Nanobody variants against a Hyphomicrobiales phage tail tape measure protein

The target is a phage tail tape measure protein from Hyphomicrobiales.

Target sequence: MAFSFDINGTVNALVSAIQKQAKQGWTTISTLVAQQAKMMAQQAAWIAESSVAGALKNDAVLQHLFVDQLADSVRNLAADIAALTILTIEKVWNAAVNVLWTAINKVLSSASMGILALPAL

Starting nanobody, numbered sequentially along the chain: QVQLQESGGGLVQPGGSLRLSCAASGFTFSYNTIGWVRQAPGEGREWVSAIMGGGDVPLYADSVKGRFTIARDNVKNTLYLLMDSLKSDDTAVYYCARISNGRMLSVESVDYWGQGTQVTVSS

The two are predicted to dock like this:
Amino acid sequence: MAFSFDINGTVNALVSAIQKQAKQGWTTISTLVAQQAKMMAQQAAWIAESSVAGALKNDAVLQHLFVDQLADSVRNLAADIAALTILTIEKVWNAAVNVLWTAINKVLSSASMGILALPAL
Amino acid sequence: QVQLQESGGGLVQPGGSLRLSCAASGFTFSYNTIGWVRQAPGEGREWVSAIMGGGDVPLYADSVKGRFTIARDNVKNTLYLLMDSLKSDDTAVYYCARISNGRMLSVESVDYWGQGTQVTVSS
């Protein structure tokens, strides 16, 4: 019944996961990460909640489109961070995707909707 | 080339145990969502258990919870299904299956199938 996405918790988890990877380089990317984490958490929330009880319920093609759109947002962030730090695209991608998909799948599993597989880089 | 090769099926009495194995190659094993699908005689294919890439989070169908355990060895690229307390209703061909990236777990989202291994539970 109640299967809302924890946006603030997901933002904090995204920031923390990327900050942990960046260590000494964090100050260079902190503003970028904070802004993008909010946007991506909102995208993830919409995907999760709409899959359960909205426009994406029973529409696998449309769901895949928006899942790909979120994956593109992560790719763009990873590319931007890799251009500004010693972090690789792969390290940023893995950190962010893990957080976002864990949050989405928490909502999906609570609603008995199964599991969404990780996206391809 | 993606390859999934199952083994470990056989005949067992009710209450018995089996361990299925799936040797995987040709892809990043630890990243992909992979699991077991079964097909009983005269029935459609259904997910039994899966393990999510990245976090190794297991998922089980309600009919097997508490009896089956899925495990993944990312060093050997091998997926296991430990089947305990087997019932006649568990009789089926068990397939190792990989889910297409970014798709929901479903039979329609499988992009690679193994050949299957027969499990028969009879008294």

All structures here are predicted, and every change in binding is scored from them by a computational model rather than measured.

1. The starting nanobody is the first template, the best design so far on which mutations are made. Mutating L to N at position 105, in CDR3, gives a large predicted loss. L105 lies against target I115, and their backbones share a hydrogen bond; with asparagine, the model finds no reliable binding pose. Asparagine could make the same backbone bond, so the loss probably comes from the change of side chain. The template is kept.

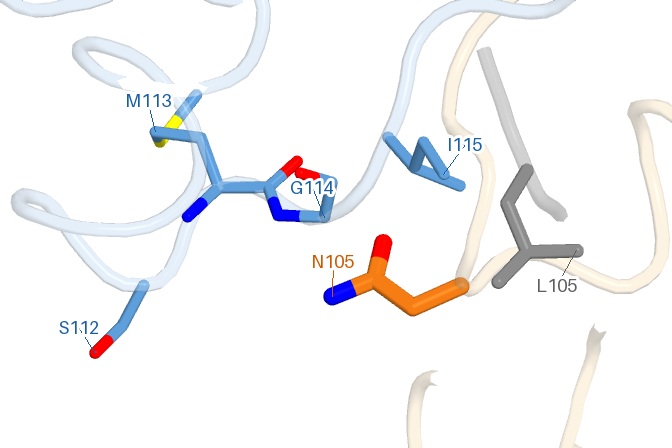
L to N at binder position 105, overlaid on the template pose, with the old side chain gray, the new one orange and target S112, M113, G114 and I115 blue. Dashes in these pictures mark polar contacts in a single prediction; only those that persist from model to model count as bonds in the text.

2. With G to N at position 54 in CDR2 and M to S at position 104 in CDR3, computed binding goes down sharply. G54 only grazes target L118, whereas M104 nestles among target Q63, L108, G114, I115 and L116. The variant cannot be placed with confidence. Serine seems too short and polar for that largely nonpolar patch, although the effects of the mutations are not separated.

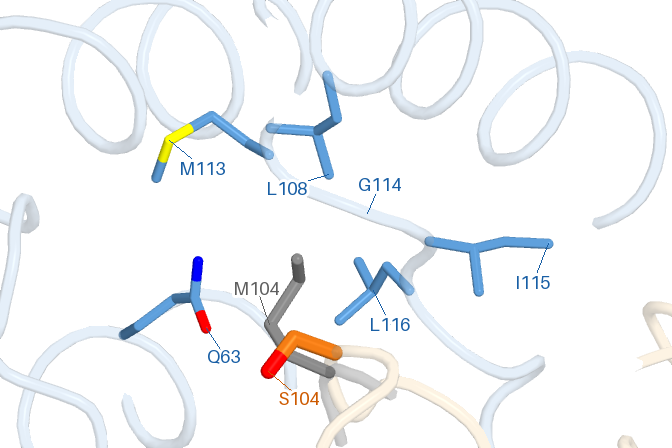
M to S at binder position 104, overlaid on the template pose, with target Q63, L108 and M113 to L116.

3. This design combines G to D at position 102 with L to K at position 105, both in CDR3, and is far inferior by the score. The G102 backbone hydrogen-bonds to target H64 and to the backbones of target A117 and L118, while L105 pairs with target I115. No dependable complex emerges. Either charged side chain could disturb this close pairing of the chains.

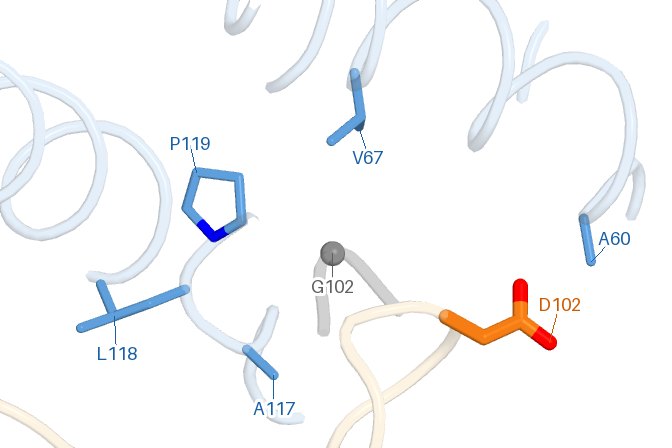
G to D at binder position 102, overlaid on the template pose, with target A60, V67 and A117 to P119.

4. A design carrying only G to Y at position 102 is predicted to bind much more weakly. The backbone bonds to target H64, A117 and L118 give way to an uncertain pose. Glycine has no side chain and adopts backbone angles that other residues resist, so tyrosine plausibly crowds the target or distorts CDR3.

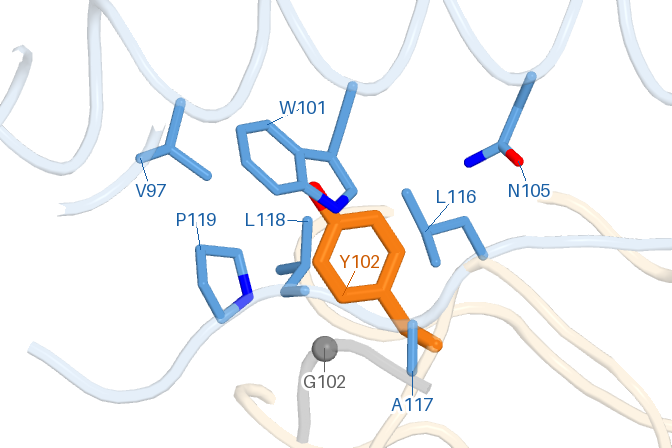
G to Y at binder position 102, overlaid on the template pose, with target V97, W101, N105 and L116 to P119.

5. Changing P to T at position 58, in CDR2, gives a predicted gain. Proline has no consistent contact with the target, and threonine only brushes target S109. In CDR1, binder T33 now rests on target A117, while binder Y31 leaves target W93, L118 and P119 to pack against and hydrogen-bond with target N94. Removing the rigid proline may let the binder settle differently, since the local contact explains little. This design becomes the template.

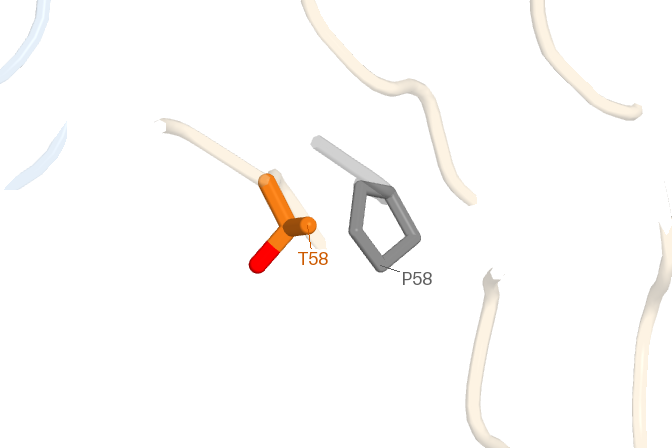
P to T at binder position 58, with no target residue near enough to be drawn.

6. Mutating S to K at position 100, in CDR3, leaves computed binding essentially unchanged. Both residues have only marginal contact with target A117, which suggests that the added length and charge find neither a partner nor an obstacle. The lysine is not carried forward.

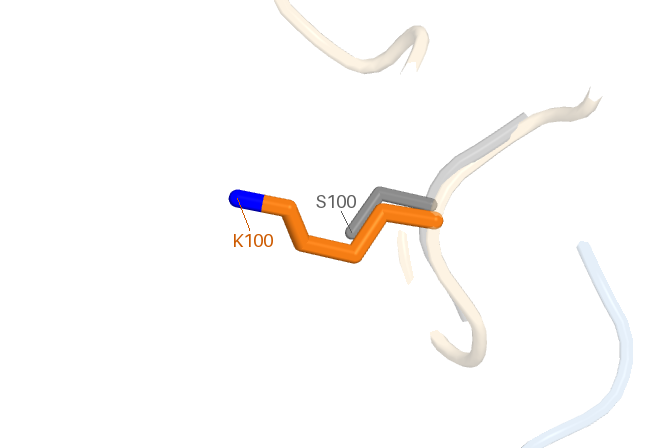
S to K at binder position 100, with no target residue within drawing range.

7. Together, L to T at position 59 in CDR2 and G to W at position 102 produce a large predicted loss. In the template, L59 leans on target S109 and G114, and G102 pairs with the backbone of target A117 and L118. The variant has no well-defined pose. Given design 4, the bulky tryptophan is a likely cause, but the threonine may also contribute.

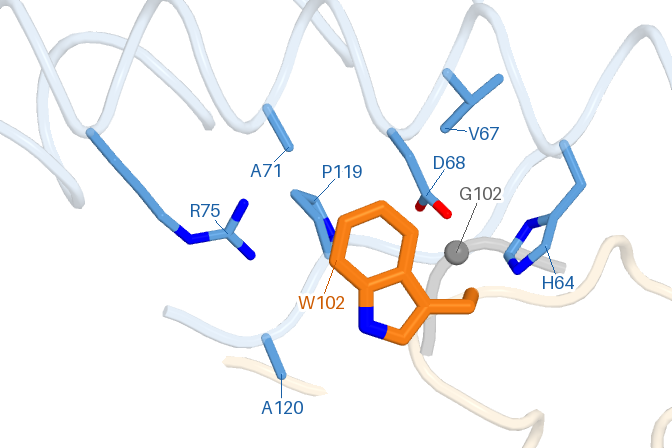
G to W at binder position 102, overlaid on the template pose, with target H64, V67, D68, A71, R75, P119 and A120.

8. With L to M at position 105, the nanobody is expected to be a much weaker binder. Leucine's packing and backbone bond with target I115 are replaced by an unreliable placement. Methionine is also hydrophobic, so this result and design 1 suggest that leucine's compact, branched shape matters, perhaps in holding CDR3 in position.

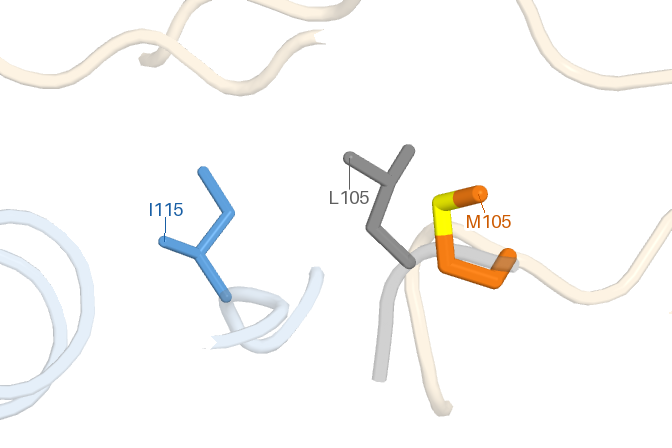
L to M at binder position 105, beside target I115.

9. This design pairs V to H at position 57 in CDR2 with N to Y at position 101 in CDR3, and is predicted to bind more tightly. V57 touches target T102 and N105; H57 lies against target N105, K106 and I115 and hydrogen-bonds to S109 and the N105 backbone. Y101 keeps the packing on target P119 and A120 but lacks asparagine's bond to the L118 backbone. Binder Y31 also loses its contacts with target N94. This comparison alone cannot assign the gain to either mutation. Both enter the template.

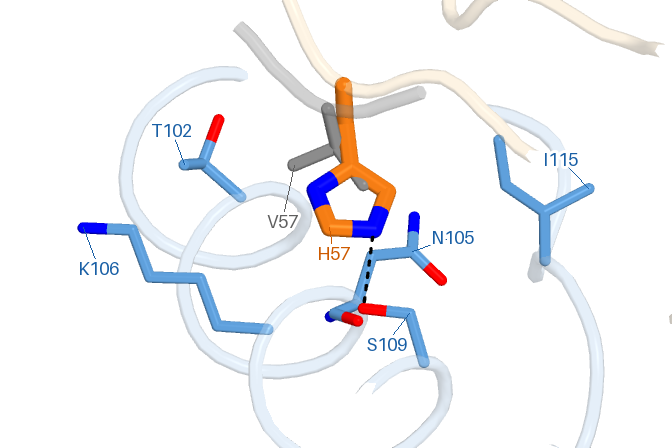
V to H at binder position 57, with target T102, N105, K106, S109 and I115.

10. When R to S at position 103 accompanies M to S at position 104, computed binding goes down steeply. In CDR3, R103 lies along target H64 and pairs with the A117 backbone, while M104 contacts target Q63, L108 and M113 to L116. The model cannot settle on a pose for the variant. Serines could still form backbone bonds, so lost side-chain packing at either position is the likelier explanation.

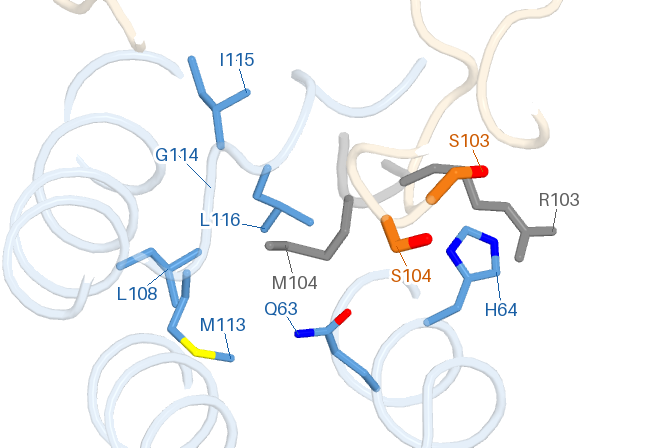
R to S at binder position 103 and M to S at position 104, overlaid on the template pose, with target Q63, H64, L108 and M113 to L116.

11. The design with T to P at position 33 in CDR1 and M to N at position 104 is markedly inferior by the score. T33 sits against target A117 and hydrogen-bonds to the L118 backbone, and M104 covers the patch around target L108. No trustworthy interface is predicted. Proline removes a hydroxyl and constrains the backbone, while asparagine brings a polar amide to a mostly nonpolar site; either could be responsible.

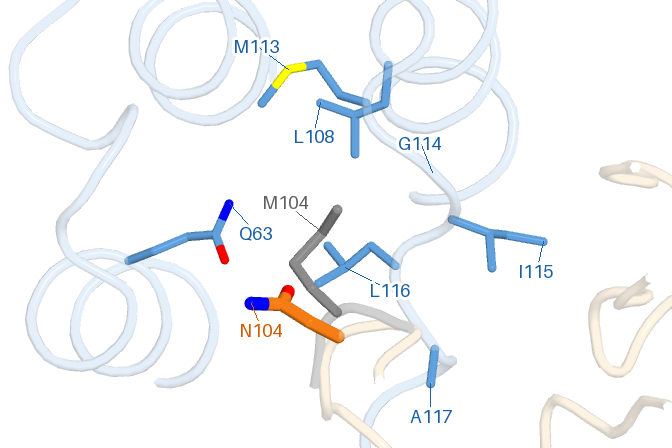
M to N at binder position 104, overlaid on the template pose, with target Q63, L108 and M113 to A117.

12. Mutating G to T at position 53, in CDR2, brings a large predicted loss. G53 scarcely reaches target L118, yet the threonine variant has no convincing pose. So light a contact does not explain the result; a branched side chain may lack room or alter the shape of the loop.

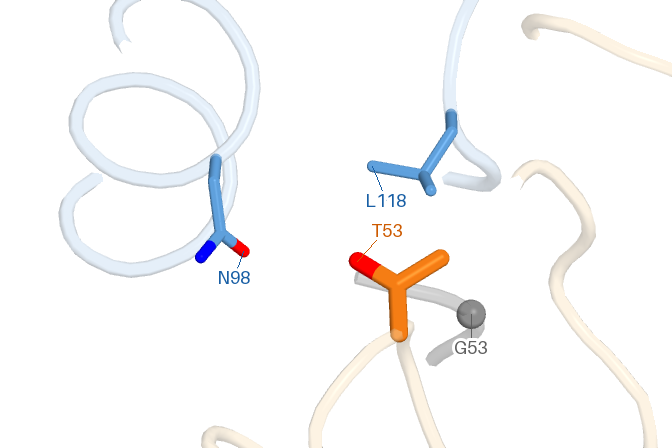
G to T at binder position 53, with target N98 and L118.

13. Carrying G to V at position 102 and L to M at position 105, this design is predicted to bind far more weakly. The original residues make backbone bonds along the target loop at I115, A117 and L118, and G102 also bonds to target H64. The new arrangement is unresolved. Methionine alone is enough for a large loss in design 8, so valine's share cannot be read here.

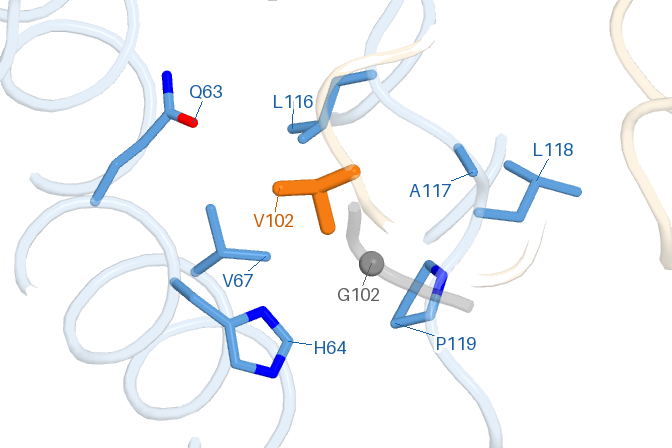
G to V at binder position 102, overlaid on the template pose, with target Q63, H64, V67 and L116 to P119.

14. With H to V at position 57, computed binding goes up sharply. Valine keeps only the packing on target N105, giving up histidine's hydrogen bonds and its contacts with target K106 and I115. Binder Y31 again hydrogen-bonds to target W93 and the P119 backbone and rests on L118. Meanwhile, binder T33 and M52 lose contacts with target L118, and binder L105 stops packing against target I115. Despite its richer contacts, histidine may hold the nanobody in a less favorable position. This design becomes the template. It differs from design 5 only by N to Y at position 101, so its advantage over that design belongs to the tyrosine, whose ring plausibly suits target P119 and A120.

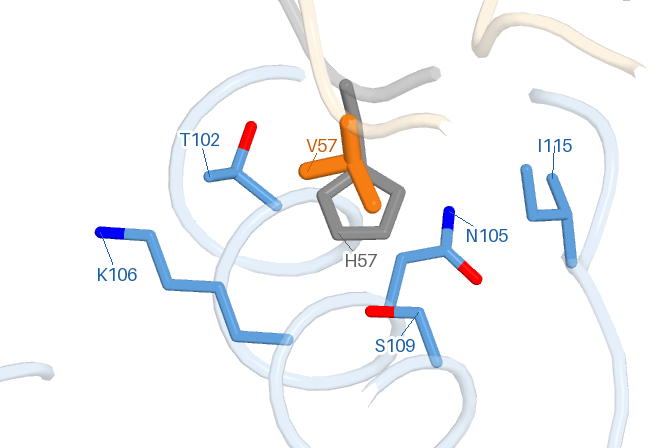
H to V at binder position 57, with target T102, N105, K106, S109 and I115.

15. Changing I to W at position 51, in CDR2, yields a design that is far inferior by the score. I51 makes only glancing contact with target I115, and the variant cannot be positioned reliably. The contacts offer little explanation; the large ring may instead disrupt the nanobody's own packing.

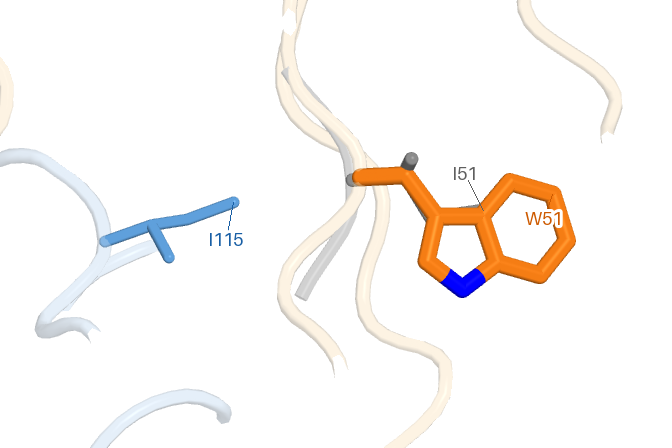
I to W at binder position 51, overlaid on the template pose, with target I115.

16. On its own, G to V at position 102 causes a large predicted loss. Glycine's backbone bonds to target H64, A117 and L118 are present in the template, but no credible pose is found with valine. Since a modest side chain fares as poorly as tyrosine, this position appears to need glycine's small size or flexibility.

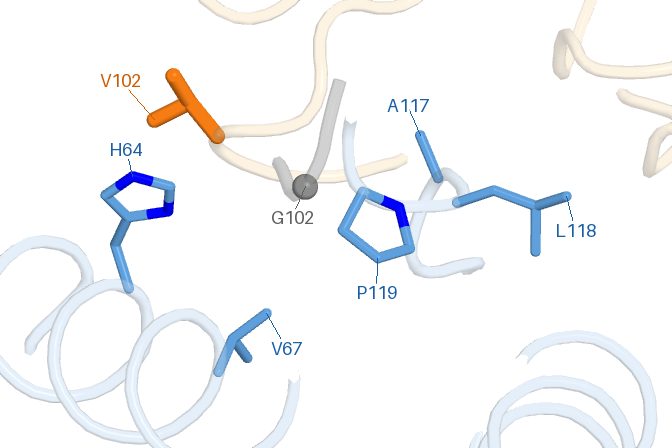
G to V at binder position 102, overlaid on the template pose, with target H64, V67 and A117 to P119.

17. Combining Y to W at position 31 in CDR1 with L to F at position 59 in CDR2 leaves the design about level by the score. W31 lacks tyrosine's hydrogen bond to target W93 and its packing on P119, but keeps the bond to the P119 backbone and spreads over target W93, N94, V97, N98 and L118. F59 retains target G114 and I115 and exchanges S109 for S112. Binder M52 regains target L118, and the binder T58 backbone bonds to target S109. The mutations may each be neutral or may offset one another, and neither is retained.

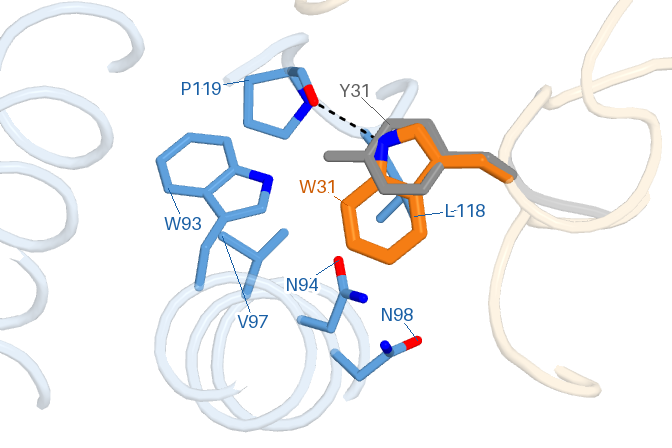
Y to W at binder position 31, with target W93, N94, V97, N98, L118 and P119.

18. With Y to F at position 31, the design is expected to be a much weaker binder. Tyrosine hydrogen-bonds to target W93 and the P119 backbone and lies against L118 and P119; phenylalanine, lacking the hydroxyl, touches only target N94. A hydrogen-bond donor, which tyrosine and tryptophan both have, probably anchors the ring. Designs 5 and 9 gain without these particular bonds, however, so their importance may depend on the template.

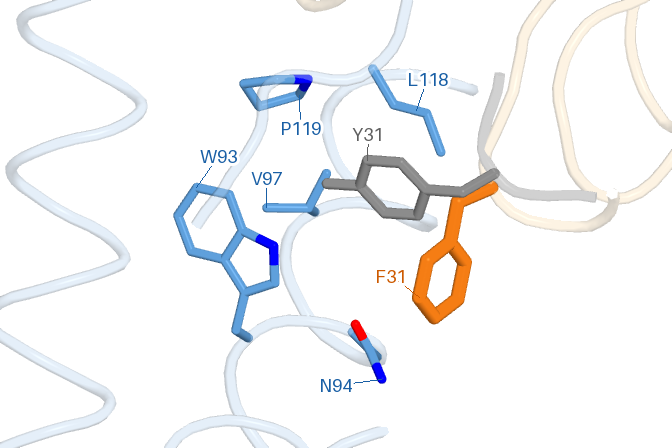
Y to F at binder position 31, with target W93, N94, V97, L118 and P119.

Design 14 is the best overall. It carries P to T at position 58 and N to Y at position 101, has a confidently modelled interface, and is predicted to bind much more tightly than the starting nanobody.

Final sequence: QVQLQESGGGLVQPGGSLRLSCAASGFTFSYNTIGWVRQAPGEGREWVSAIMGGGDVTLYADSVKGRFTIARDNVKNTLYLLMDSLKSDDTAVYYCARISYGRMLSVESVDYWGQGTQVTVSS

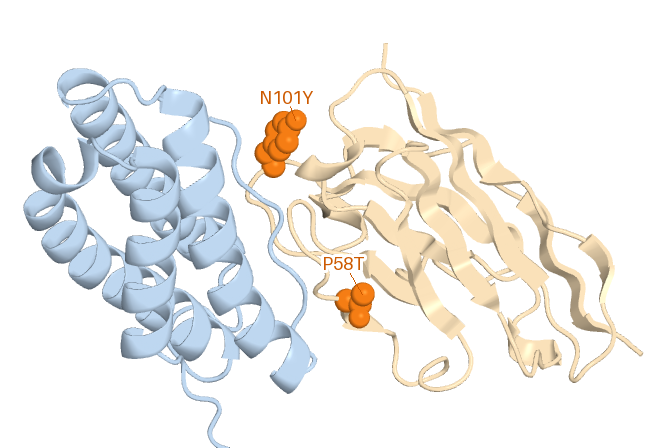
The whole final complex, with the target pale blue, the binder pale orange and the changed side chains, T58 and Y101, as orange spheres.

The predictions favor a binder whose CDR3 pairs backbone to backbone with the target loop from I115 to L118. That stretch does best with glycine at binder position 102 and leucine at 105, while tyrosine at 101 is preferred over asparagine against target P119 and A120. Binder R103 lies on target H64, and the long, nonpolar M104 covers the patch around target L108 and I115; both look worth keeping, although they are changed only alongside other mutations.

Outside CDR3, the predictions favor an aromatic hydrogen-bond donor at binder position 31, valine over histidine at 57, threonine over proline at 58, and a retained hydrophobic residue at 59 beside target G114 and I115. Further modelled support comes from binder T33 and I99 on target A117, binder M52 on the target helix at W101, T102 and N105, and a hydrogen bond from framework K65 to target S112. The changes to avoid, by the score, are a side chain at binder position 102, replacement of L105 even by methionine, short polar residues at 104, phenylalanine at 31, and added bulk at 51 or 53. A larger set of contacts does not by itself mean tighter predicted binding.